# Binding a thioesterase beside a loop tyrosine

A tyrosine, set in a loop between a threonine and an arginine, is the only aromatic residue at this site on a probable thioesterase from Bacteroidota. The site also includes a patch of aliphatic side chains and several lysines.

Target sequence: MKKSTYSFRVRYGETDKMGVVYHANYAQYLELGRTEWLRNIGFSYKWMEDNNIILPVINLNINYKKSAYYDDELCVVTKLKKLPTYRIEFYYEIRNNSGEILVTAETTLVFINNETKKLMKAPNYLLEKLKE

The starting design was a 66-residue minibinder: DDVVFEFRVNPNMRVFVVRDDDDDYLFLIVERRPSGGYIFWIYIVPADPGAEARIRRIAAEVARAQ

Predicted structure:
């Protein structure tokens, strides 16, 4: 399935006293990757908001393999694990310039119709975009 | 039809259960707040013969905590 890559630099404020990225900031990096993946297929968070769809994260699994440091250039590789149902599931890798995997991760999100307050399946609009 | 069942825990709290795939139920607990907002709890449980009982226990615990 389609994958997306998003590059960024680690900022000073994202690191602890040892100059190492604080573990909680990796969740924000994953969000950057997921947001860009969704934007790239035309199913942005803004589009969902305008169409009364909310997409909360219900599970986050992060495996920390190697540290990142202030001013490192990192990228988030984001890809869909399988076709969405009531859930959409992503797999992530965060890599450095050398191509080393620093973090692997998975998220599960669910579709909720914000008008009815019920679970909903992935919209046909999204499924059609995934075929393109 | 993907909807397995739904029920109310109390007048302000509803549970909606779907079969998401062969292995799992996905369920949503929705509480309507007096202030006009909503709170969601979202769970995944294995779709086995004990699943409904577990779902009902979880929903009851959420209701008691409120």

The binder faced the site mainly with strands 2, 3 and 4. At each step, a script made one or two substitutions in the best design so far. All structures and binding outcomes described here were predicted by computation, and none was measured in an assay.

## The aliphatic patch and the tyrosine loop

In step 1, introducing F40M and I44L into strand 4 left the predicted affinity about the same. The binder's Phe40 had packed against the target's Ile54, Ile112 and Lys117, whereas methionine reached only Ile112. Leucine at position 44 kept the contact with the target's Ile58 but lost Arg87. Both replacements were still hydrophobic, which may explain the tolerance. Neither was kept.

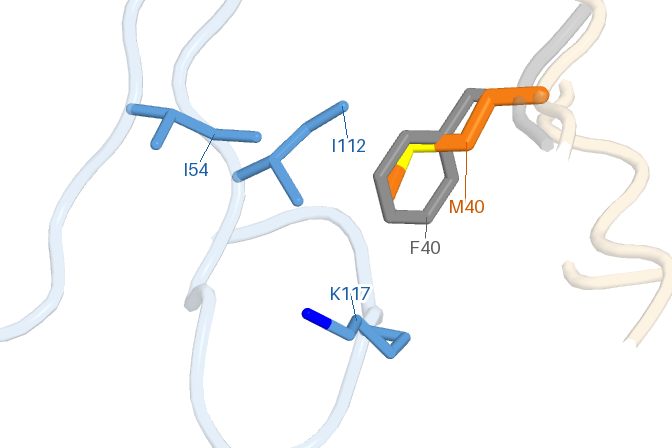
F40M near the target's Ile54, Ile112 and Lys117, with the old side chain in gray, the new one in orange and target residues in blue. In every panel, a dashed line is a polar contact in that particular model; the discussion ignores those that don't recur across predictions.

Step 2 built the L26I variant, which was predicted to be the stronger binder. On strand 3, Leu26 had touched the target's Tyr86, Val110 and Leu119, while isoleucine retained only Leu119. The contacts therefore did not explain the gain, although β-branched side chains generally suit strands. L26I was carried forward.

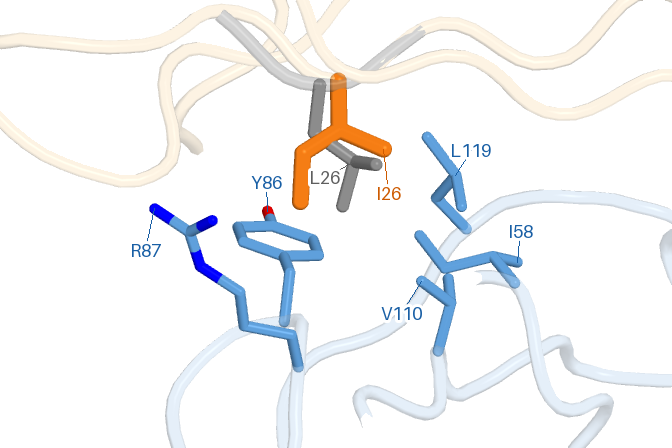
L26I with the target's Tyr86, Val110 and Leu119.

In step 3, the D20L and I42M variant behaved as a severely compromised binder in the model, which could no longer place it reliably. Asp20, on binder strand 2, had hydrogen-bonded to the target's Thr85 and the backbone of Tyr86, and had formed a salt bridge with Arg87. Leucine can make none of these bonds. The binder's Ile42, on strand 4, had rested on Pro56, Ile58, Val110 and Ile112. Either substitution could have been responsible, and both were discarded.

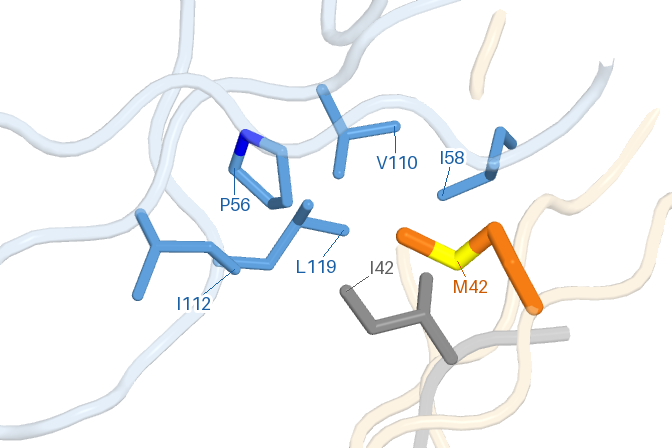
I42M with the target's Pro56, Ile58, Val110 and Ile112.

When D20F and F40Y were introduced in step 4, predicted binding was greatly impaired, again with no dependable arrangement of the complex. Phenylalanine removed the carboxylate that had engaged the target's Thr85, Tyr86 and Arg87. Tyrosine added a hydroxyl to a ring that had lain against Ile54 and Ile112. The two effects could not be separated, and the pair was dropped.

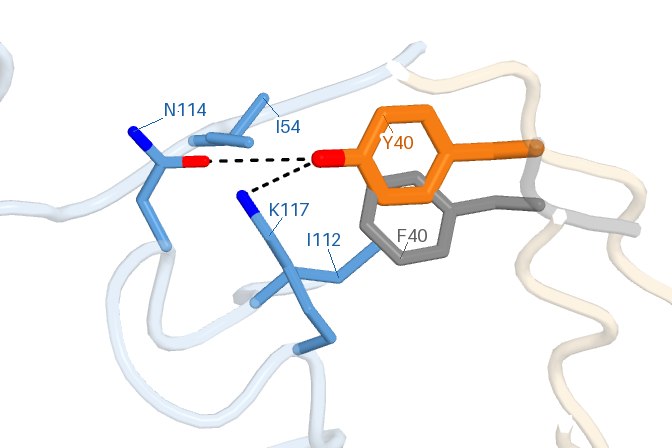
F40Y with the target's Ile54, Ile112 and Lys117.

## The middle strands of the binder

Against the best design so far, R19Q in step 5 left predicted binding essentially unchanged. Arginine and glutamine at this strand 2 position both only grazed the target's Tyr86, so the charge probably mattered little. The binder's Ile26 picked up a contact with Tyr86, without evident benefit. Arg19 was retained.

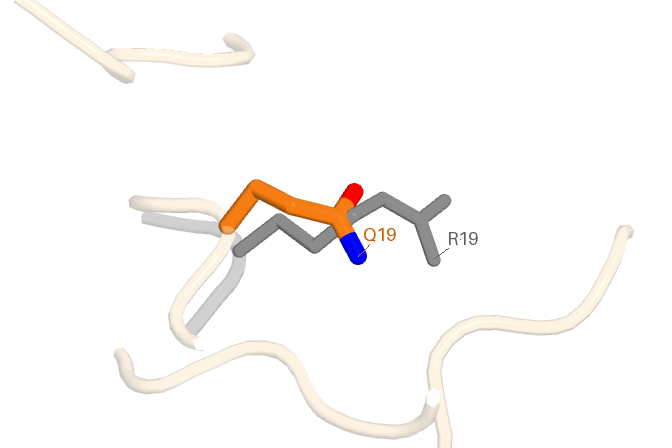
R19Q, with no target residue close enough to be drawn.

Step 6, F16Y, gave about the same predicted affinity. Either ring on binder strand 2 packed against the target's Lys118, whose long hydrocarbon stem offers a nonpolar surface. The added hydroxyl found no partner on the target, and the substitution was not kept.

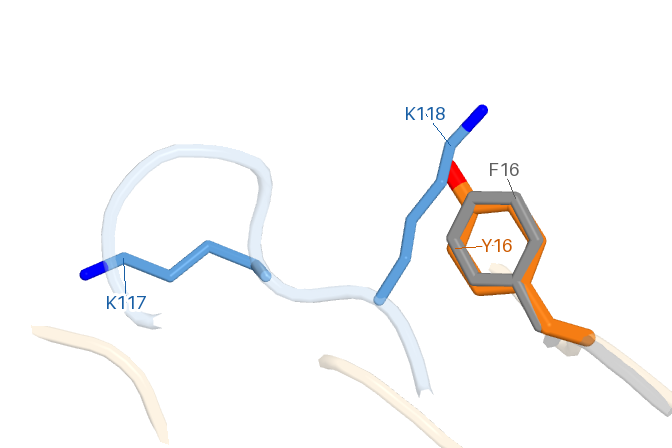
F16Y beside the target's Lys117 and Lys118.

Introducing L28F in step 7 sharply lowered the predicted affinity. Leu28, on binder strand 3, had packed against the target's Ile112, Lys118 and Leu119, and phenylalanine added Lys117. Its neighbors in the binder, however, lost contacts: Val18 with Leu119, Val30 with Lys117, and Phe40 with Ile54. The ring probably crowded the interface, and new contacts from the binder's Asp2 to Lys121 and Asp21 to Lys82 did not compensate. Leucine stayed.

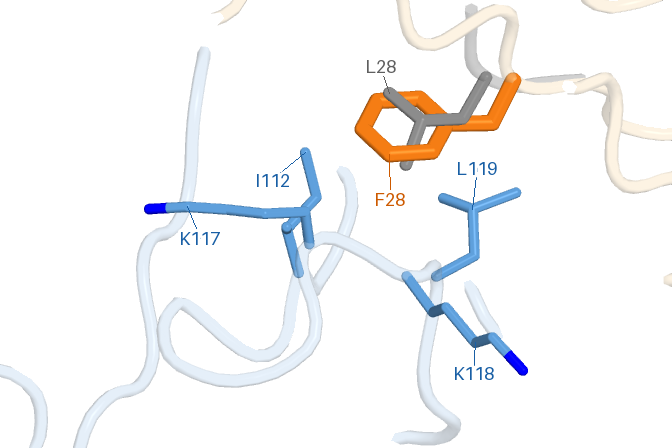
L28F among the target's Ile112, Lys117, Lys118 and Leu119.

The variant of step 8, carrying L28V and I42V, was predicted to be the weaker binder. Of leucine's partners on the target, Val28 kept only Leu119. Val42 held Ile58 and Val110 but lost Pro56 and Ile112. The binder's Asp21 also traded its salt bridge with Arg87 for contact with Thr85. The shorter side chains seemed to underfill the hydrophobic surface, though their separate costs were unknown. Neither was retained.

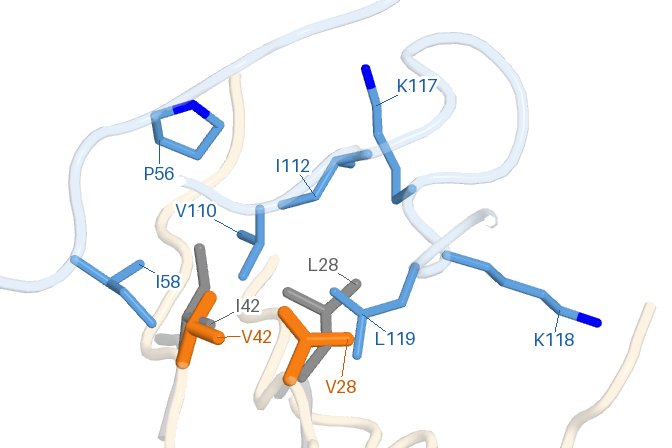
L28V and I42V with the target's Pro56, Ile58, Val110, Ile112 and Leu119.

## Around Arg87, Val110 and Lys117 of the target

In step 9, variant D20Q behaved as a poorer binder in the model. Glutamine hydrogen-bonded to the target's Thr85 and Arg87, but lacked aspartate's salt bridge and its bond to the Tyr86 backbone. The binder's neighboring Asp21 lost its salt bridge with Arg87 too. This single substitution suggested that polarity alone was insufficient, and that the charge and short reach of aspartate suited the loop. Asp20 stayed.

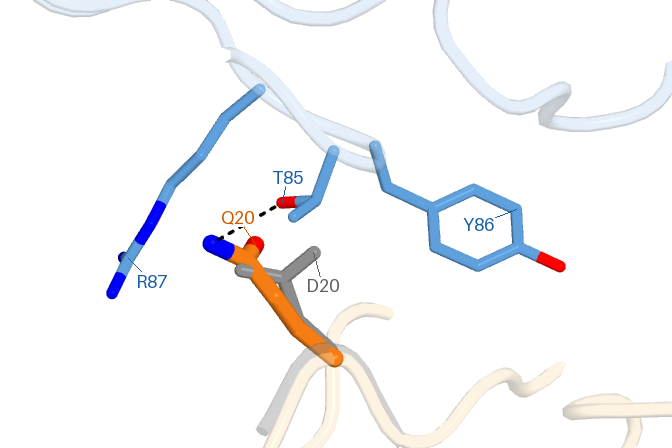
D20Q with the target's Thr85, Tyr86 and Arg87.

With I42W in step 10, the prediction was a large impairment, and no trustworthy bound structure emerged. Isoleucine had fitted against the target's Pro56, Ile58, Val110 and Ile112. Tryptophan is also hydrophobic, but its broad, rigid rings were probably too large for that space. It was discarded.

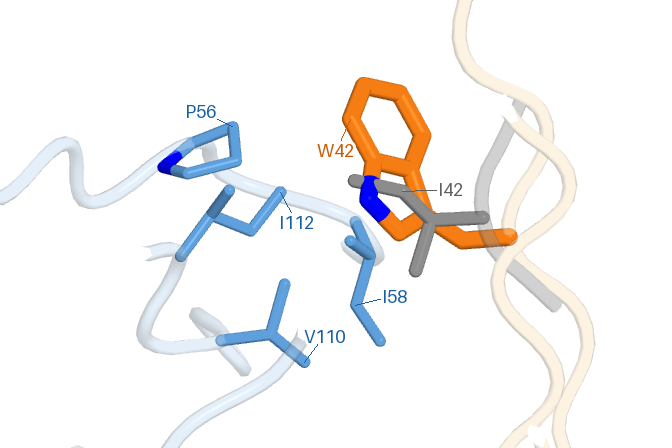
I42W with the target's Pro56, Ile58, Val110 and Ile112.

Relative to the best design so far, Y38R in step 11 was expected to bind less well. Tyr38, on binder strand 4, had packed against the target's Lys117, whereas arginine only brushed Thr116 and Lys117. The binder's Val30 lost Lys117 and its Phe40 lost Ile54, although Asp2 and Ile26 gained interactions with Tyr86. Replacing a ring with a positive charge beside a lysine plausibly loosened this edge. Tyrosine was retained.

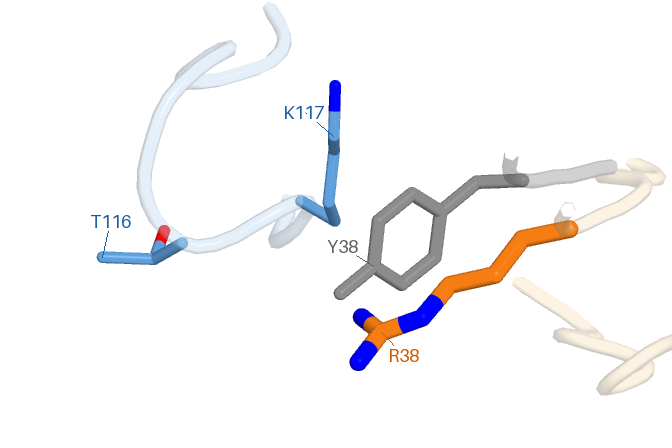
Y38R near the target's Thr116 and Lys117.

## The lysine-bearing strand of the target

Step 12 combined D23E with V30A and yielded a gain in predicted affinity. Position 23, in a binder loop, had no persistent target contact with either acid. On strand 3, Val30 had packed against the target's Lys117, which alanine scarcely reached. Meanwhile, the binder's Arg14 gained a hydrogen bond to the Thr116 backbone, and Ile26 packed against Tyr86. The binder may have settled differently, but neither substitution could be credited alone. Both were carried forward.

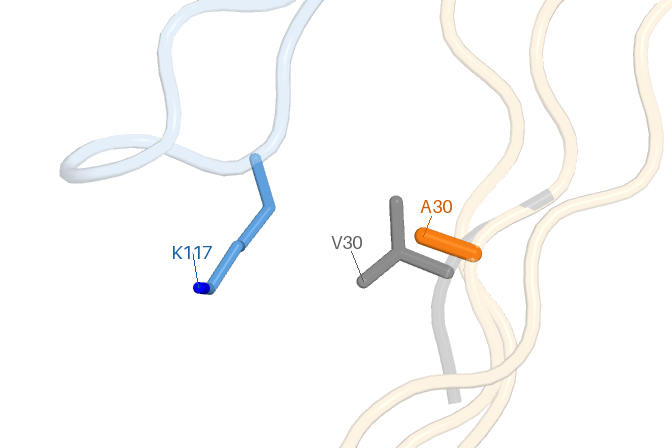
V30A beside the target's Lys117.

Introducing F16Q in step 13 raised the predicted affinity. In this background, Phe16 had packed against the target's Lys118 and Leu119. Glutamine preserved both contacts and added a hydrogen bond to the Leu119 backbone, although the binder's Arg14 lost its bond to Thr116. The flexible amide apparently reached a backbone partner that neither phenylalanine nor tyrosine had engaged. F16Q was carried forward.

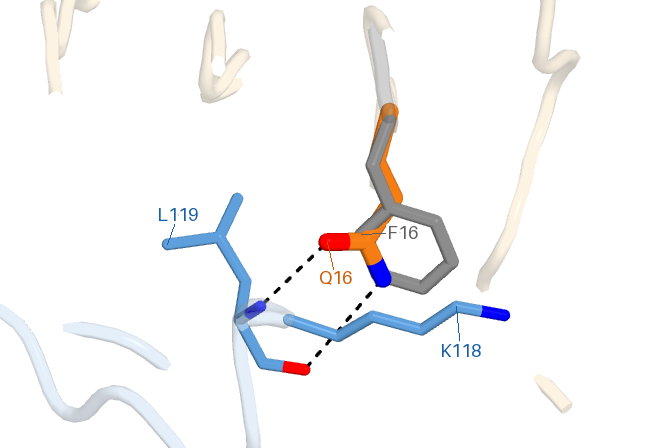
F16Q with the target's Lys118 and Leu119.

## The binder's acidic cluster

The variant of step 14, with D24E and G37R, was predicted to be neither stronger nor weaker. On binder strand 3, glutamate maintained the salt bridge that Asp24 had made with the target's Arg87, suggesting some freedom in length. Position 37, on strand 4, made no lasting target contact before or after. The binder's Ile26 lost its packing on Tyr86 and Arg87 without apparent cost. The pair was not kept.

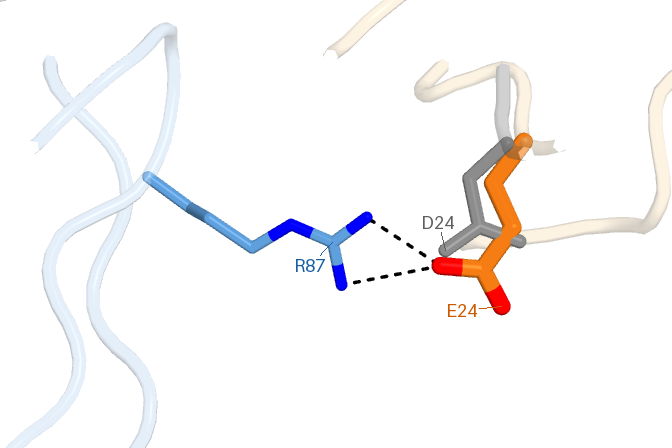
D24E with the target's Arg87.

In step 15, the D20M and D21W variant behaved as a weaker binder in the model. Both strand 2 aspartates had formed salt bridges with the target's Arg87. Met20 instead packed against Thr85, Tyr86 and Lys121, without aspartate's hydrogen bonds, and Trp21 lay against Thr85. The binder's Asp24 also lost Arg87, and Asp2 lost Tyr86, while Glu23 engaged Lys82 and Thr85. The new contacts apparently could not replace the charge pairing around Arg87, and both substitutions were discarded.

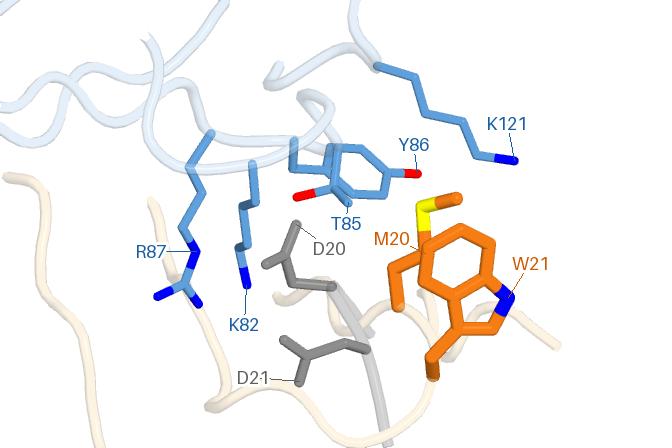
D20M and D21W with the target's Lys82, Thr85, Tyr86, Arg87 and Lys121.

When D21T was introduced in step 16, the prediction was little change in binding. Threonine gave up the salt bridge and made only glancing contact with the target's Arg87. The binder's Asp20 gained packing on Tyr86, while Ile26 lost Arg87. The charge at position 21 thus appeared dispensable, perhaps because Asp20 and Asp24 still served the arginine. D21T was not kept.

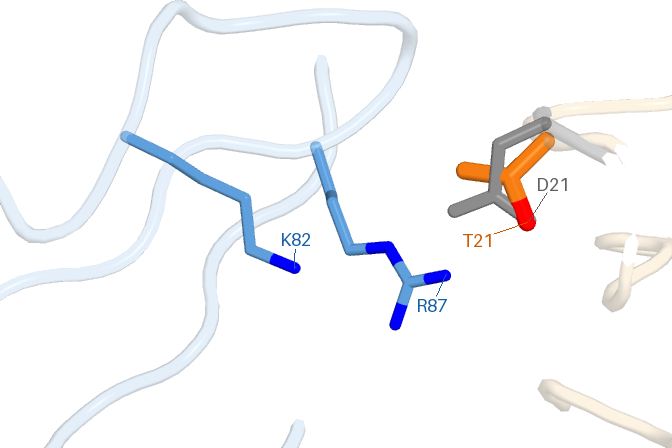
D21T near the target's Lys82 and Arg87.

## What the target wants from a binder

The best design overall came from step 13 and carried F16Q, D23E, L26I and V30A. It was predicted to bind far better than the starting design, with a confidently modelled interface.

Final sequence: DDVVFEFRVNPNMRVQVVRDDDEDYIFLIAERRPSGGYIFWIYIVPADPGAEARIRRIAAEVARAQ

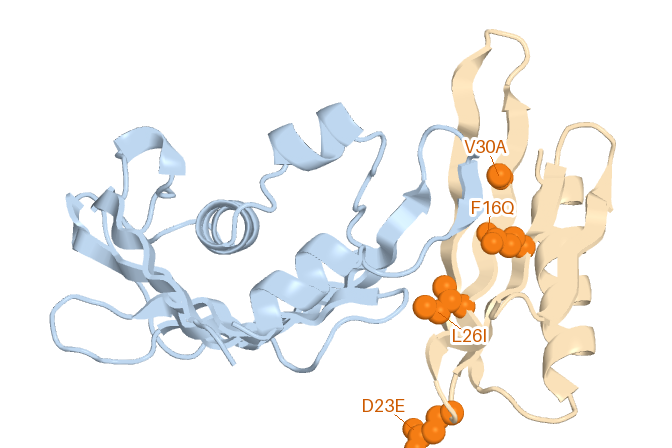
The final complex, with the target in pale blue, the binder in pale orange and side chains that differ from the start as orange spheres.

At the target's tyrosine loop, the predictions favored aspartate at binder position 20, bonding to Thr85, the Tyr86 backbone and Arg87. Every variant that replaced it fared worse, though only glutamine was tested alone. The nearby acids were more forgiving, with threonine tolerated at 21 and glutamate at 24.

Over the aliphatic patch, the predictions favored medium-sized hydrophobic side chains: Ile26 and Leu28 against the target's Leu119, and Ile42 against Ile58 and Val110. The binder's Phe40 and Ile44 completed this surface and tolerated a conservative pair of replacements. Along the lysine-bearing strand, the model preferred tyrosine at binder position 38 against Lys117, and glutamine at 16 to reach the Leu119 backbone.

The changes to avoid, by these predictions, were large rings at binder positions 28 and 42, shortening both of those side chains together, arginine at 38, and loss of the carboxylate at 20.